# Designing a minibinder against a flatworm DNA topoisomerase

This site on a DNA topoisomerase from Platyhelminthes posed a problem of mixed chemistry. Its helices presented valine, leucine, proline and methionine among polar and charged residues, while nearby loops carried arginine, glutamate and histidine. A binder had to cover nonpolar surface while leaving the polar groups with either partners or water.

Target sequence: MPNSRVVDVSVKEKSKPRPNGLNTVEMLRLASSCLGIGPQACMVIAERLYTSGYFNYPRTETTTYPPTFDLVGLVRQQAGHPIWGDVVKDLLATGLTPPRPGHDAGDHPPIVPMRLALPSELSGDAVRLYELVAKNFLASVSEICICSPNI

Starting binder, 92 residues: SLERRKKQKKQLKEVIKELDEIAKEYEEKKAKGEDVEKIEKELKYVQQAKDILTFLLNIPDDDPFELSDKQFQEVIKIEDGEVKEEFNLLNQ

Predicted structure:
């Protein structure tokens, strides 16, 4: 019998605002709490995804997207994803929600996927971290709940 | 700045040491059979907090990534405060 915390039927209710752009510490916190990936392992994976072109630079304090970011283009790259591609296509048709203000620390932009990664292109914890970061990004520019990272 | 990073690292060392002491006490309670399932969950939270703070501690002094004093104290409050609050409740 699986253990069921009941979870969540969360009803949400203005209860939870959209996330800001993802900074390093928040990525580490979410990877630990949602995925069970420790911070050093998470940074190894994030830097590998960066050098492979799947993420931008993963060391940043900033949670606001700079005006030079092509958010629509980054979202459009996700339209081919087998899990959330249809949701992305609907989002593009209705228009992105402007991201929340966040904080500009003057360093690097928030961490986002820079290229579509089909699940078959990654393995193990890399695919799990990719999905965490991609879902956070999409949720930050969407009114529709693109599901929170699972436990 | 270098002075800010050194000050933050000193506090990180102190907090990590306190979290180690909390984990040690939890392990002793678990070995005696007290509330094993709840204690294992709390040990996971202590380890998660230590991992994040240790990552910050190990950033080289010349790395451009740096938290402001306010952001640093928010991280400490989140990672350390919940662990200590629950520890105090379990020790009553």
């Amino acid at each position: 019998m699986p253990n069921s915390r009941v979870v969540d039927v969360s009803v949400k209710e203005k209860s939870k605002p959209r996330p800001n752009g993802l900074n390093t510490v928040e990525m580490l916190r979410l990877a630990s709490s949602c995925l069970g990936i420790g911070p050093q392992a998470c940074m190894v994976i994030a830097e590998r995804l960066y050098t492979s072109g799947y993420f931008n630079y993963p060391r940043t304090e900033t949670t606001t997207y700079p005006p030079t970011f092509d958010l629509v283009g980054l979202v459009r790259q996700q339209a081919g994803h087998p899990i959330w591609g249809d949701v992305v296509k609907d989002l593009l048709a209705t228009g992105l929600t402007p991201p929340r203000p966040g904080h500009d620390a003057g360093d690097h932009p928030p961490i986002v996927p820079m290229r579509l990664a089909l699940p078959s292109e990654l393995s193990g914890d890399a695919v799990r971290l990719y999905e965490l970061v991609a879902k956070n990004f999409l949720a930050s520019v969407s009114e529709i709940c693109i599901c929170s990272p699972n436990i | 700045s270098l002075e800010r990073r050194k000050k933050q690292k000193k506090q990180l060392k102190e907090v990590i040491k306190e979290l180690d002491e909390i984990a040690k006490e939890y392990e002793e309670k678990k070995a005696k059979g007290e509330d094993v399932e709840k204690i294992e969950k709390e040990l996971k939270y202590v380890q998660q907090a230590k991992d994040i703070l240790t990552f910050l501690l190990n950033i080289p002094d010349d790395d451009p990534f740096e938290l402001s004093d306010k952001q640093f104290q928010e991280v400490i409050k989140i990672e350390d405060g919940e662990v200590k609050e629950e520890f105090n409740l379990l020790n009553q």

The binder met the site with its second and third helices and the loop between them. A script chose the substitutions, and each candidate was built on the running best and compared with it. All structures and binding effects described here were predicted by computation, and none was measured in a laboratory.

Candidate 1. F55Y added a hydroxyl to a ring in binder helix 2 that lay against the target's L28, P39 and M43. Given this substitution, the binder was predicted to bind worse, and the starting design remained the running best. No reliable pose emerged. Burying a hydroxyl without a partner may have been costly in this version of the interface, but there were no contacts to confirm it.

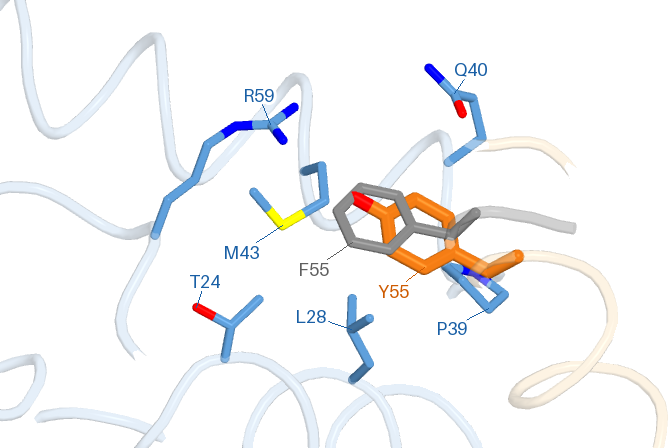
Binder substitution F55Y, with the old side chain in gray, the new one in orange and target residues, including L28, P39 and M43, in blue. Each close-up shows one of several predicted models, with close polar atoms joined by dashes; a bond that most other predictions lack is treated as absent in the text.

Candidate 2. F55D+F65Y+L67H changed the same ring and two binder loop residues: F65, which rested on the target's T24, T60 and E61, and L67, which also met E61. Introducing the set was predicted to lower binding, and it was dropped. The binder could not be placed with confidence. A carboxylate facing a nonpolar patch was a plausible liability, though its effect could not be separated from the loop changes.

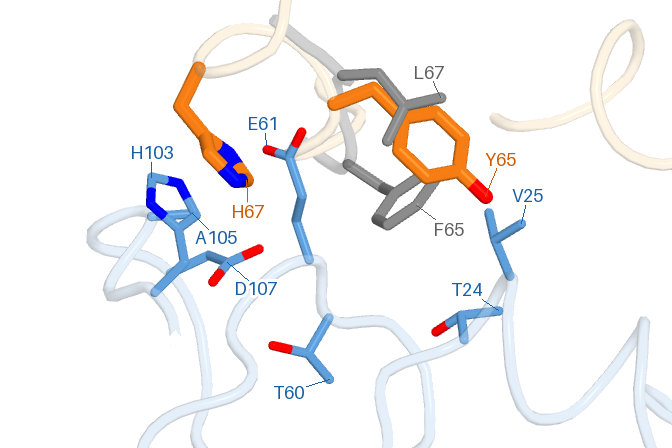
F65Y+L67H laid onto the earlier design's pose, near target T24, T60, E61 and H103.

Candidate 3. L67K put a positive charge where the binder's leucine leaned on target E61. With it adopted, the target was expected to be held more weakly, so leucine stayed. The pose was uncertain. Lysine beside glutamate might have suggested a salt bridge, but exposed ion pairs often gain little, and leucine may have supported the loop better.

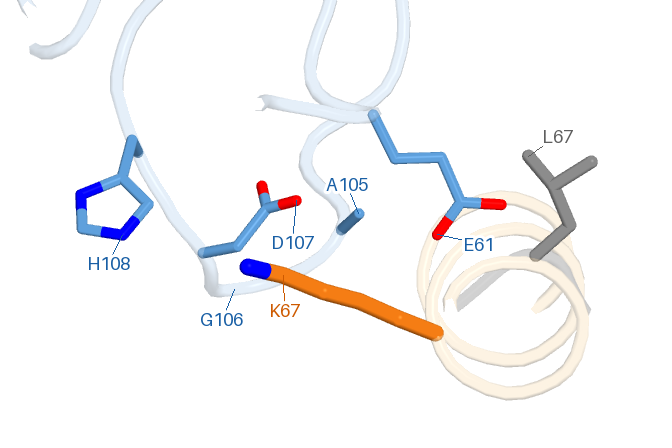
L67K, with target E61, A105, D107 and H108.

Candidate 4. F55V+F65I+E66I replaced the binder rings lying on the target's L28 and T24 patches, along with a loop glutamate that only grazed target E61. So altered, the binder was modelled as binding worse and was set aside. It had no dependable pose. The shorter, beta-branched side chains may have covered less surface or strained the backbone.

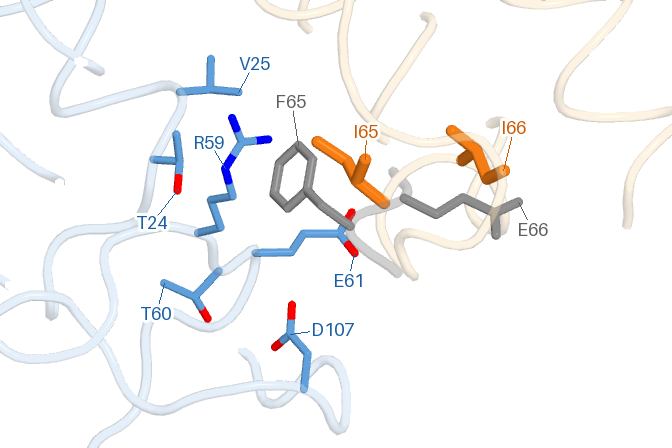
F65I+E66I laid onto the earlier design's pose, near target T24, R59, T60 and E61.

Candidate 5. D63N+L67M+I78V altered the binder's salt bridge to target R59, its leucine against target E61, and a helix 3 contact with target R29. Introducing these substitutions lowered predicted binding, and none was kept. The new contacts could not be trusted. Neutralizing the aspartate was one likely cost, although either of the other changes could have contributed.

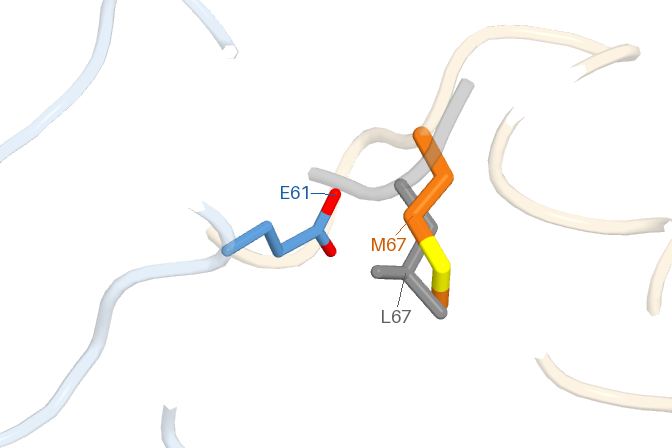
L67M beside target E61.

Candidate 6. Q48T shortened a helix 2 glutamine that lay against target S32 and hydrogen-bonded to its backbone. With threonine there, the target was expected to be held about equally tightly, and the running best stood. Binder T48 made its own hydrogen bond to S32, but the pose shifted. Binder F65 left target T60, and the hydrogen bonds from the binder's S68 backbone and Q71 to target E61 and H103, respectively, disappeared. The contacts did not explain why those losses cost so little.

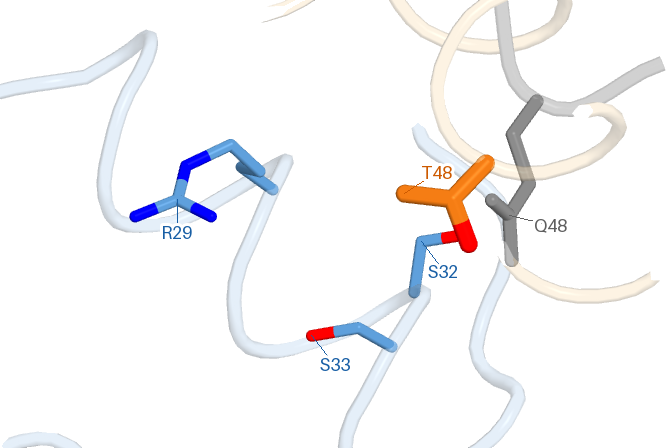
Q48T, with target R29, S32 and S33.

Candidate 7. L56M+F65L+S68N changed a helix 2 leucine that brushed target V25, the loop ring on target T24, T60 and E61, and a serine whose backbone hydrogen-bonded to E61. Given all three, the binder was predicted to bind worse, and they were discarded. No convincing pose was found. The loop may have lost its fit, but no single substitution could be blamed.

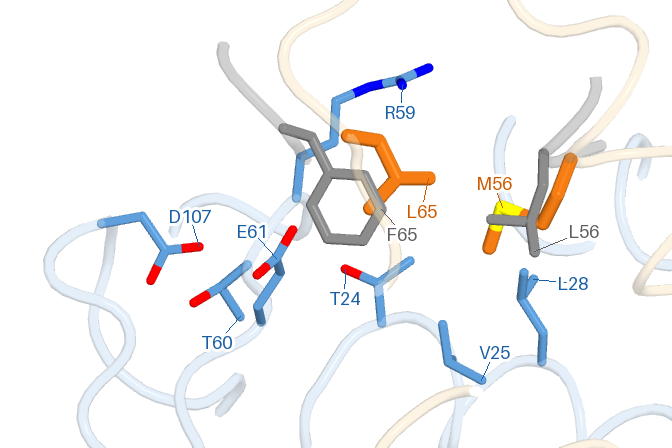
L56M+F65L, with target T24, V25, L28 and T60.

Candidate 8. F55Y+Q71G+E79F changed the ring on target L28, P39 and M43 together with two helix 3 residues. Binder Q71 had touched target E61 and hydrogen-bonded to target H103, while binder E79 formed a salt bridge with target R29. Introducing the three raised predicted binding greatly, and this became the running best. Binder Y55 kept the old ring's contacts and reached target Q40, F79 lay across target V25 and R29, and G71 scarcely met target E61. Binder S68 gained another hydrogen bond to E61, while binder F65 lost its contact with E61 and binder Q48 its bond to the target backbone. Phenylalanine plausibly suited both the valine and the arginine's long, flat-ended side chain, and glycine may have let the loop settle. Since F55Y alone had been unfavorable, the gain apparently depended on one or both of its companions.

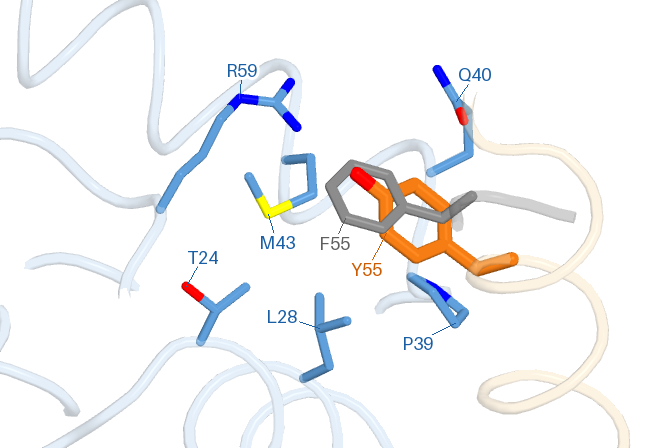
F55Y, with target L28, P39, Q40 and M43.

Candidate 9. L67Y+K70R+E82L replaced the leucine on target E61, a helix 3 lysine that skimmed target H103, and a helix 3 glutamate that touched target S4 and hydrogen-bonded to the backbone of target R5. With these adopted, the target was expected to be held far more weakly, so candidate 8 remained the running best. The binder's placement was unresolved. Crowding in the loop and loss of the glutamate's hydrogen bond were both possible causes.

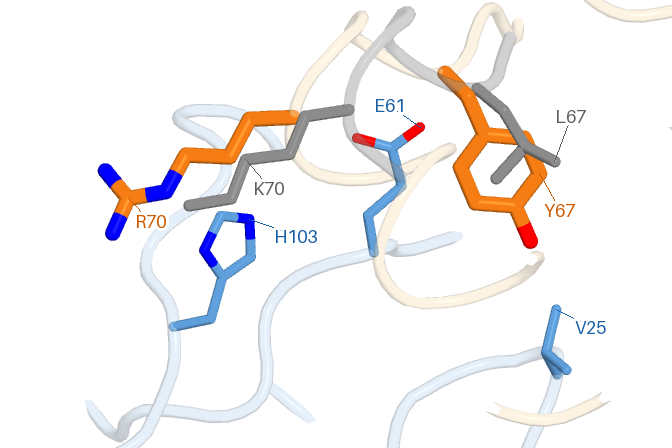
L67Y+K70R, with target V25, E61 and H103.

Candidate 10. I78M changed a helix 3 isoleucine that, in the running best, made only glancing contact with target N3. Given methionine, the binder was predicted to bind better, and the substitution was carried forward. Binder M78 lay against target R29. Its longer, flexible chain probably reached the arginine where isoleucine no longer did, adding to the cover from binder F79.

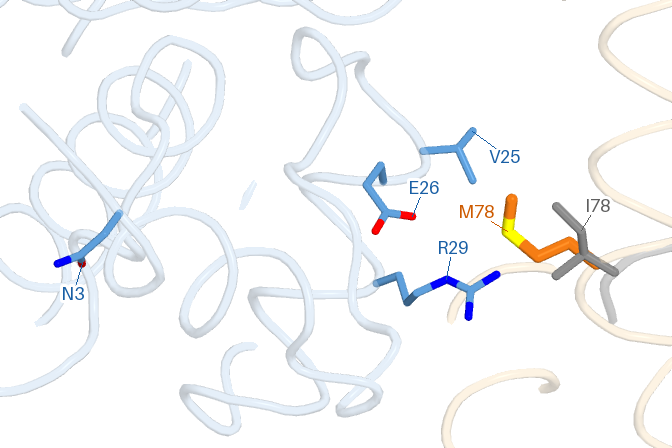
I78M, with target N3, V25, E26 and R29.

Candidate 11. Y45K+F65L+K70H changed a helix 2 tyrosine with no lasting target contact, the loop ring now on target T24, R59 and T60, and the lysine at the edge of target H103. Introducing them left predicted binding about the same, and they were not kept. Binder L65 retained target T24 and R59 but lost T60, while binder H70 settled against target H103. A small loss and a small gain may have cancelled, or neither mattered much.

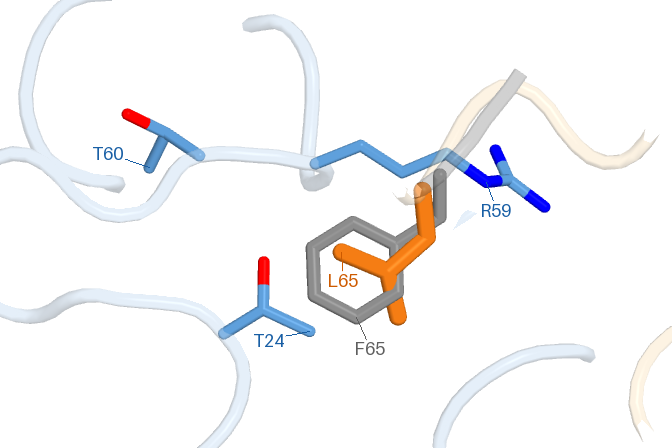
F65L, with target T24, R59 and T60.

Candidate 12. I52L+Y55F+F72Y altered a helix 2 isoleucine seated on target L28, R29 and P39, the tyrosine on the adjoining patch, and a helix 3 ring that hardly reached target E61. With this set adopted, the target was predicted to be held far more weakly, and candidate 10 stayed the running best. Binder L52 lost target R29, F55 kept all the tyrosine's partners, and Y72 made no stable contact, although binder L67 gained target V25. Isoleucine's shape or the tyrosine hydroxyl may have mattered, but these modest contact changes did not account for so large a drop.

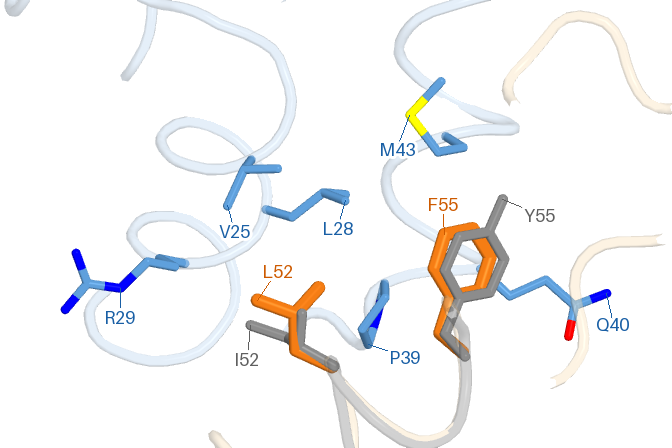
I52L+Y55F, with the old binder laid onto the new pose near target L28, R29, P39 and M43.

Candidate 13. Q48E placed a charge on a helix 2 residue that by now only brushed target S32 and S33. Given glutamate, the binder was expected to bind much as before, and the running best was unchanged. Binder E48 rested against target S32. This position probably remained wet enough to tolerate a charge without profiting from it.

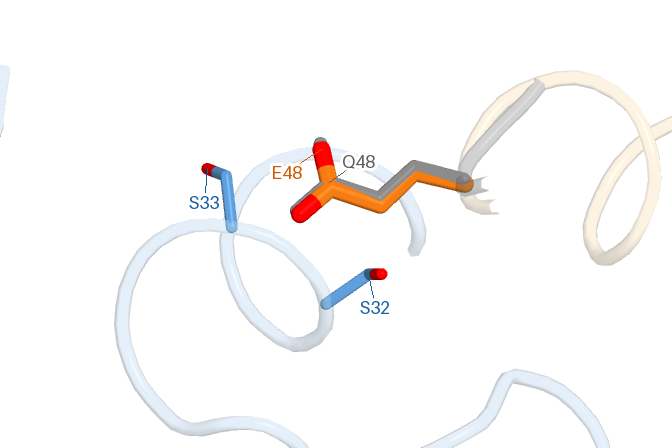
Q48E beside target S32 and S33.

Candidate 14. K7R+Q48E+L57K combined that substitution near the target serines with changes in binder helices 1 and 2, at positions lacking any persistent target contact. Introducing the combination raised predicted binding, making it the running best. Binder E48 now met target S33, while R7 and K57 still made no steady contact. Because Q48E alone had been neutral, one or both of the others seemed necessary, perhaps acting through helix stability or overall charge. The contacts offered no clear explanation.

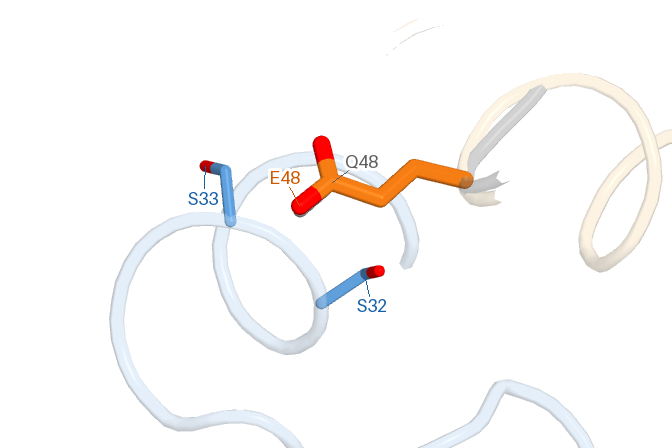
Q48E, with the old binder laid onto the new pose beside target S32 and S33.

Candidate 15. F72K replaced the helix 3 ring that lay just within reach of target E61. With lysine adopted, the target was expected to be held more weakly, so phenylalanine stayed. Binder K72 found no lasting partner on the target, and binder F79 lost target V25. The ring may have braced helix 3, positioning its neighbors while making little contact itself.

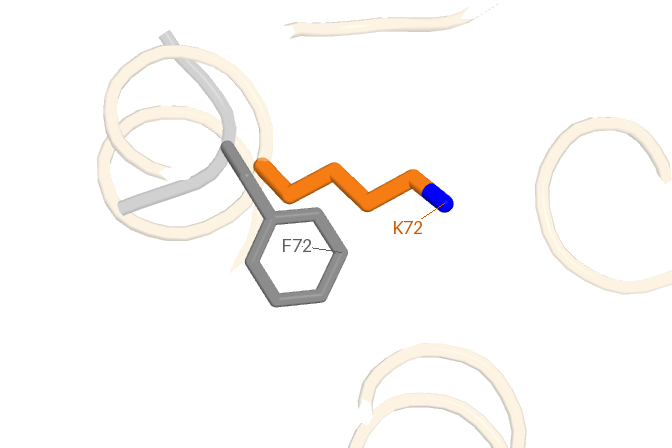
F72K in the binder, with no target residue close enough to be drawn.

The overall best was candidate 14, which carried K7R+Q48E+F55Y+L57K+Q71G+I78M+E79F. It was predicted to bind far better than the starting design, with a confidently modelled interface.

Final sequence: SLERRKRQKKQLKEVIKELDEIAKEYEEKKAKGEDVEKIEKELKYVQEAKDILTYLKNIPDDDPFELSDKGFQEVIKMFDGEVKEEFNLLNQ

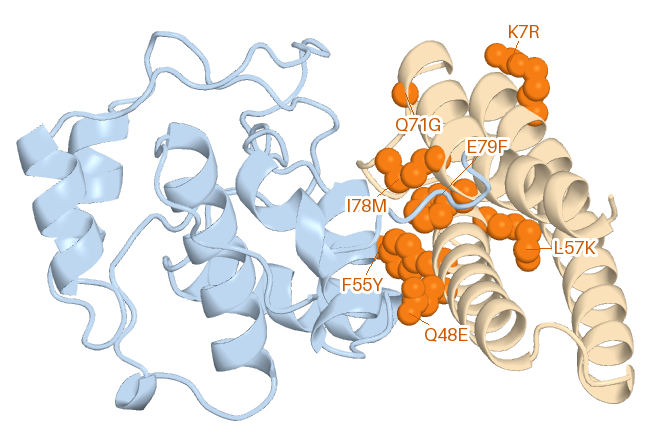
The final complex, with the target in pale blue, the binder in pale orange and side chains that differ from the start as orange spheres.

Overall, the predictions favored broad, mostly nonpolar cover over the target's helices. On binder helix 2, that meant branched I52 against target L28, R29 and P39, and aromatic Y55 over target L28, P39, Q40 and M43, with binder D51 also on P39. On helix 3, it meant V75 and F79 on target V25, with flexible M78 joining F79 against target R29, an arginine that did not need its original salt bridge. Binder Y55, G71 and F79 were favored as a group, whereas M78 helped as a single change.

Toward the target's loops, the favored binder kept acidic D63 paired with target R59, a hydrophobic residue at position 65 over target T24, L67 and hydrogen-bonding S68 at target E61, and K70 against target H103. Binder position 48 tolerated several polar side chains. The predictions argued directly against lysine at binder positions 67 and 72, and against tyrosine at 55 as a lone change to the starting design. Less certainly, because the evidence came from combined substitutions, they disfavored small or charged residues at 55, leucine at 52, a ring at 67 and removal of the acids at 63 and 82.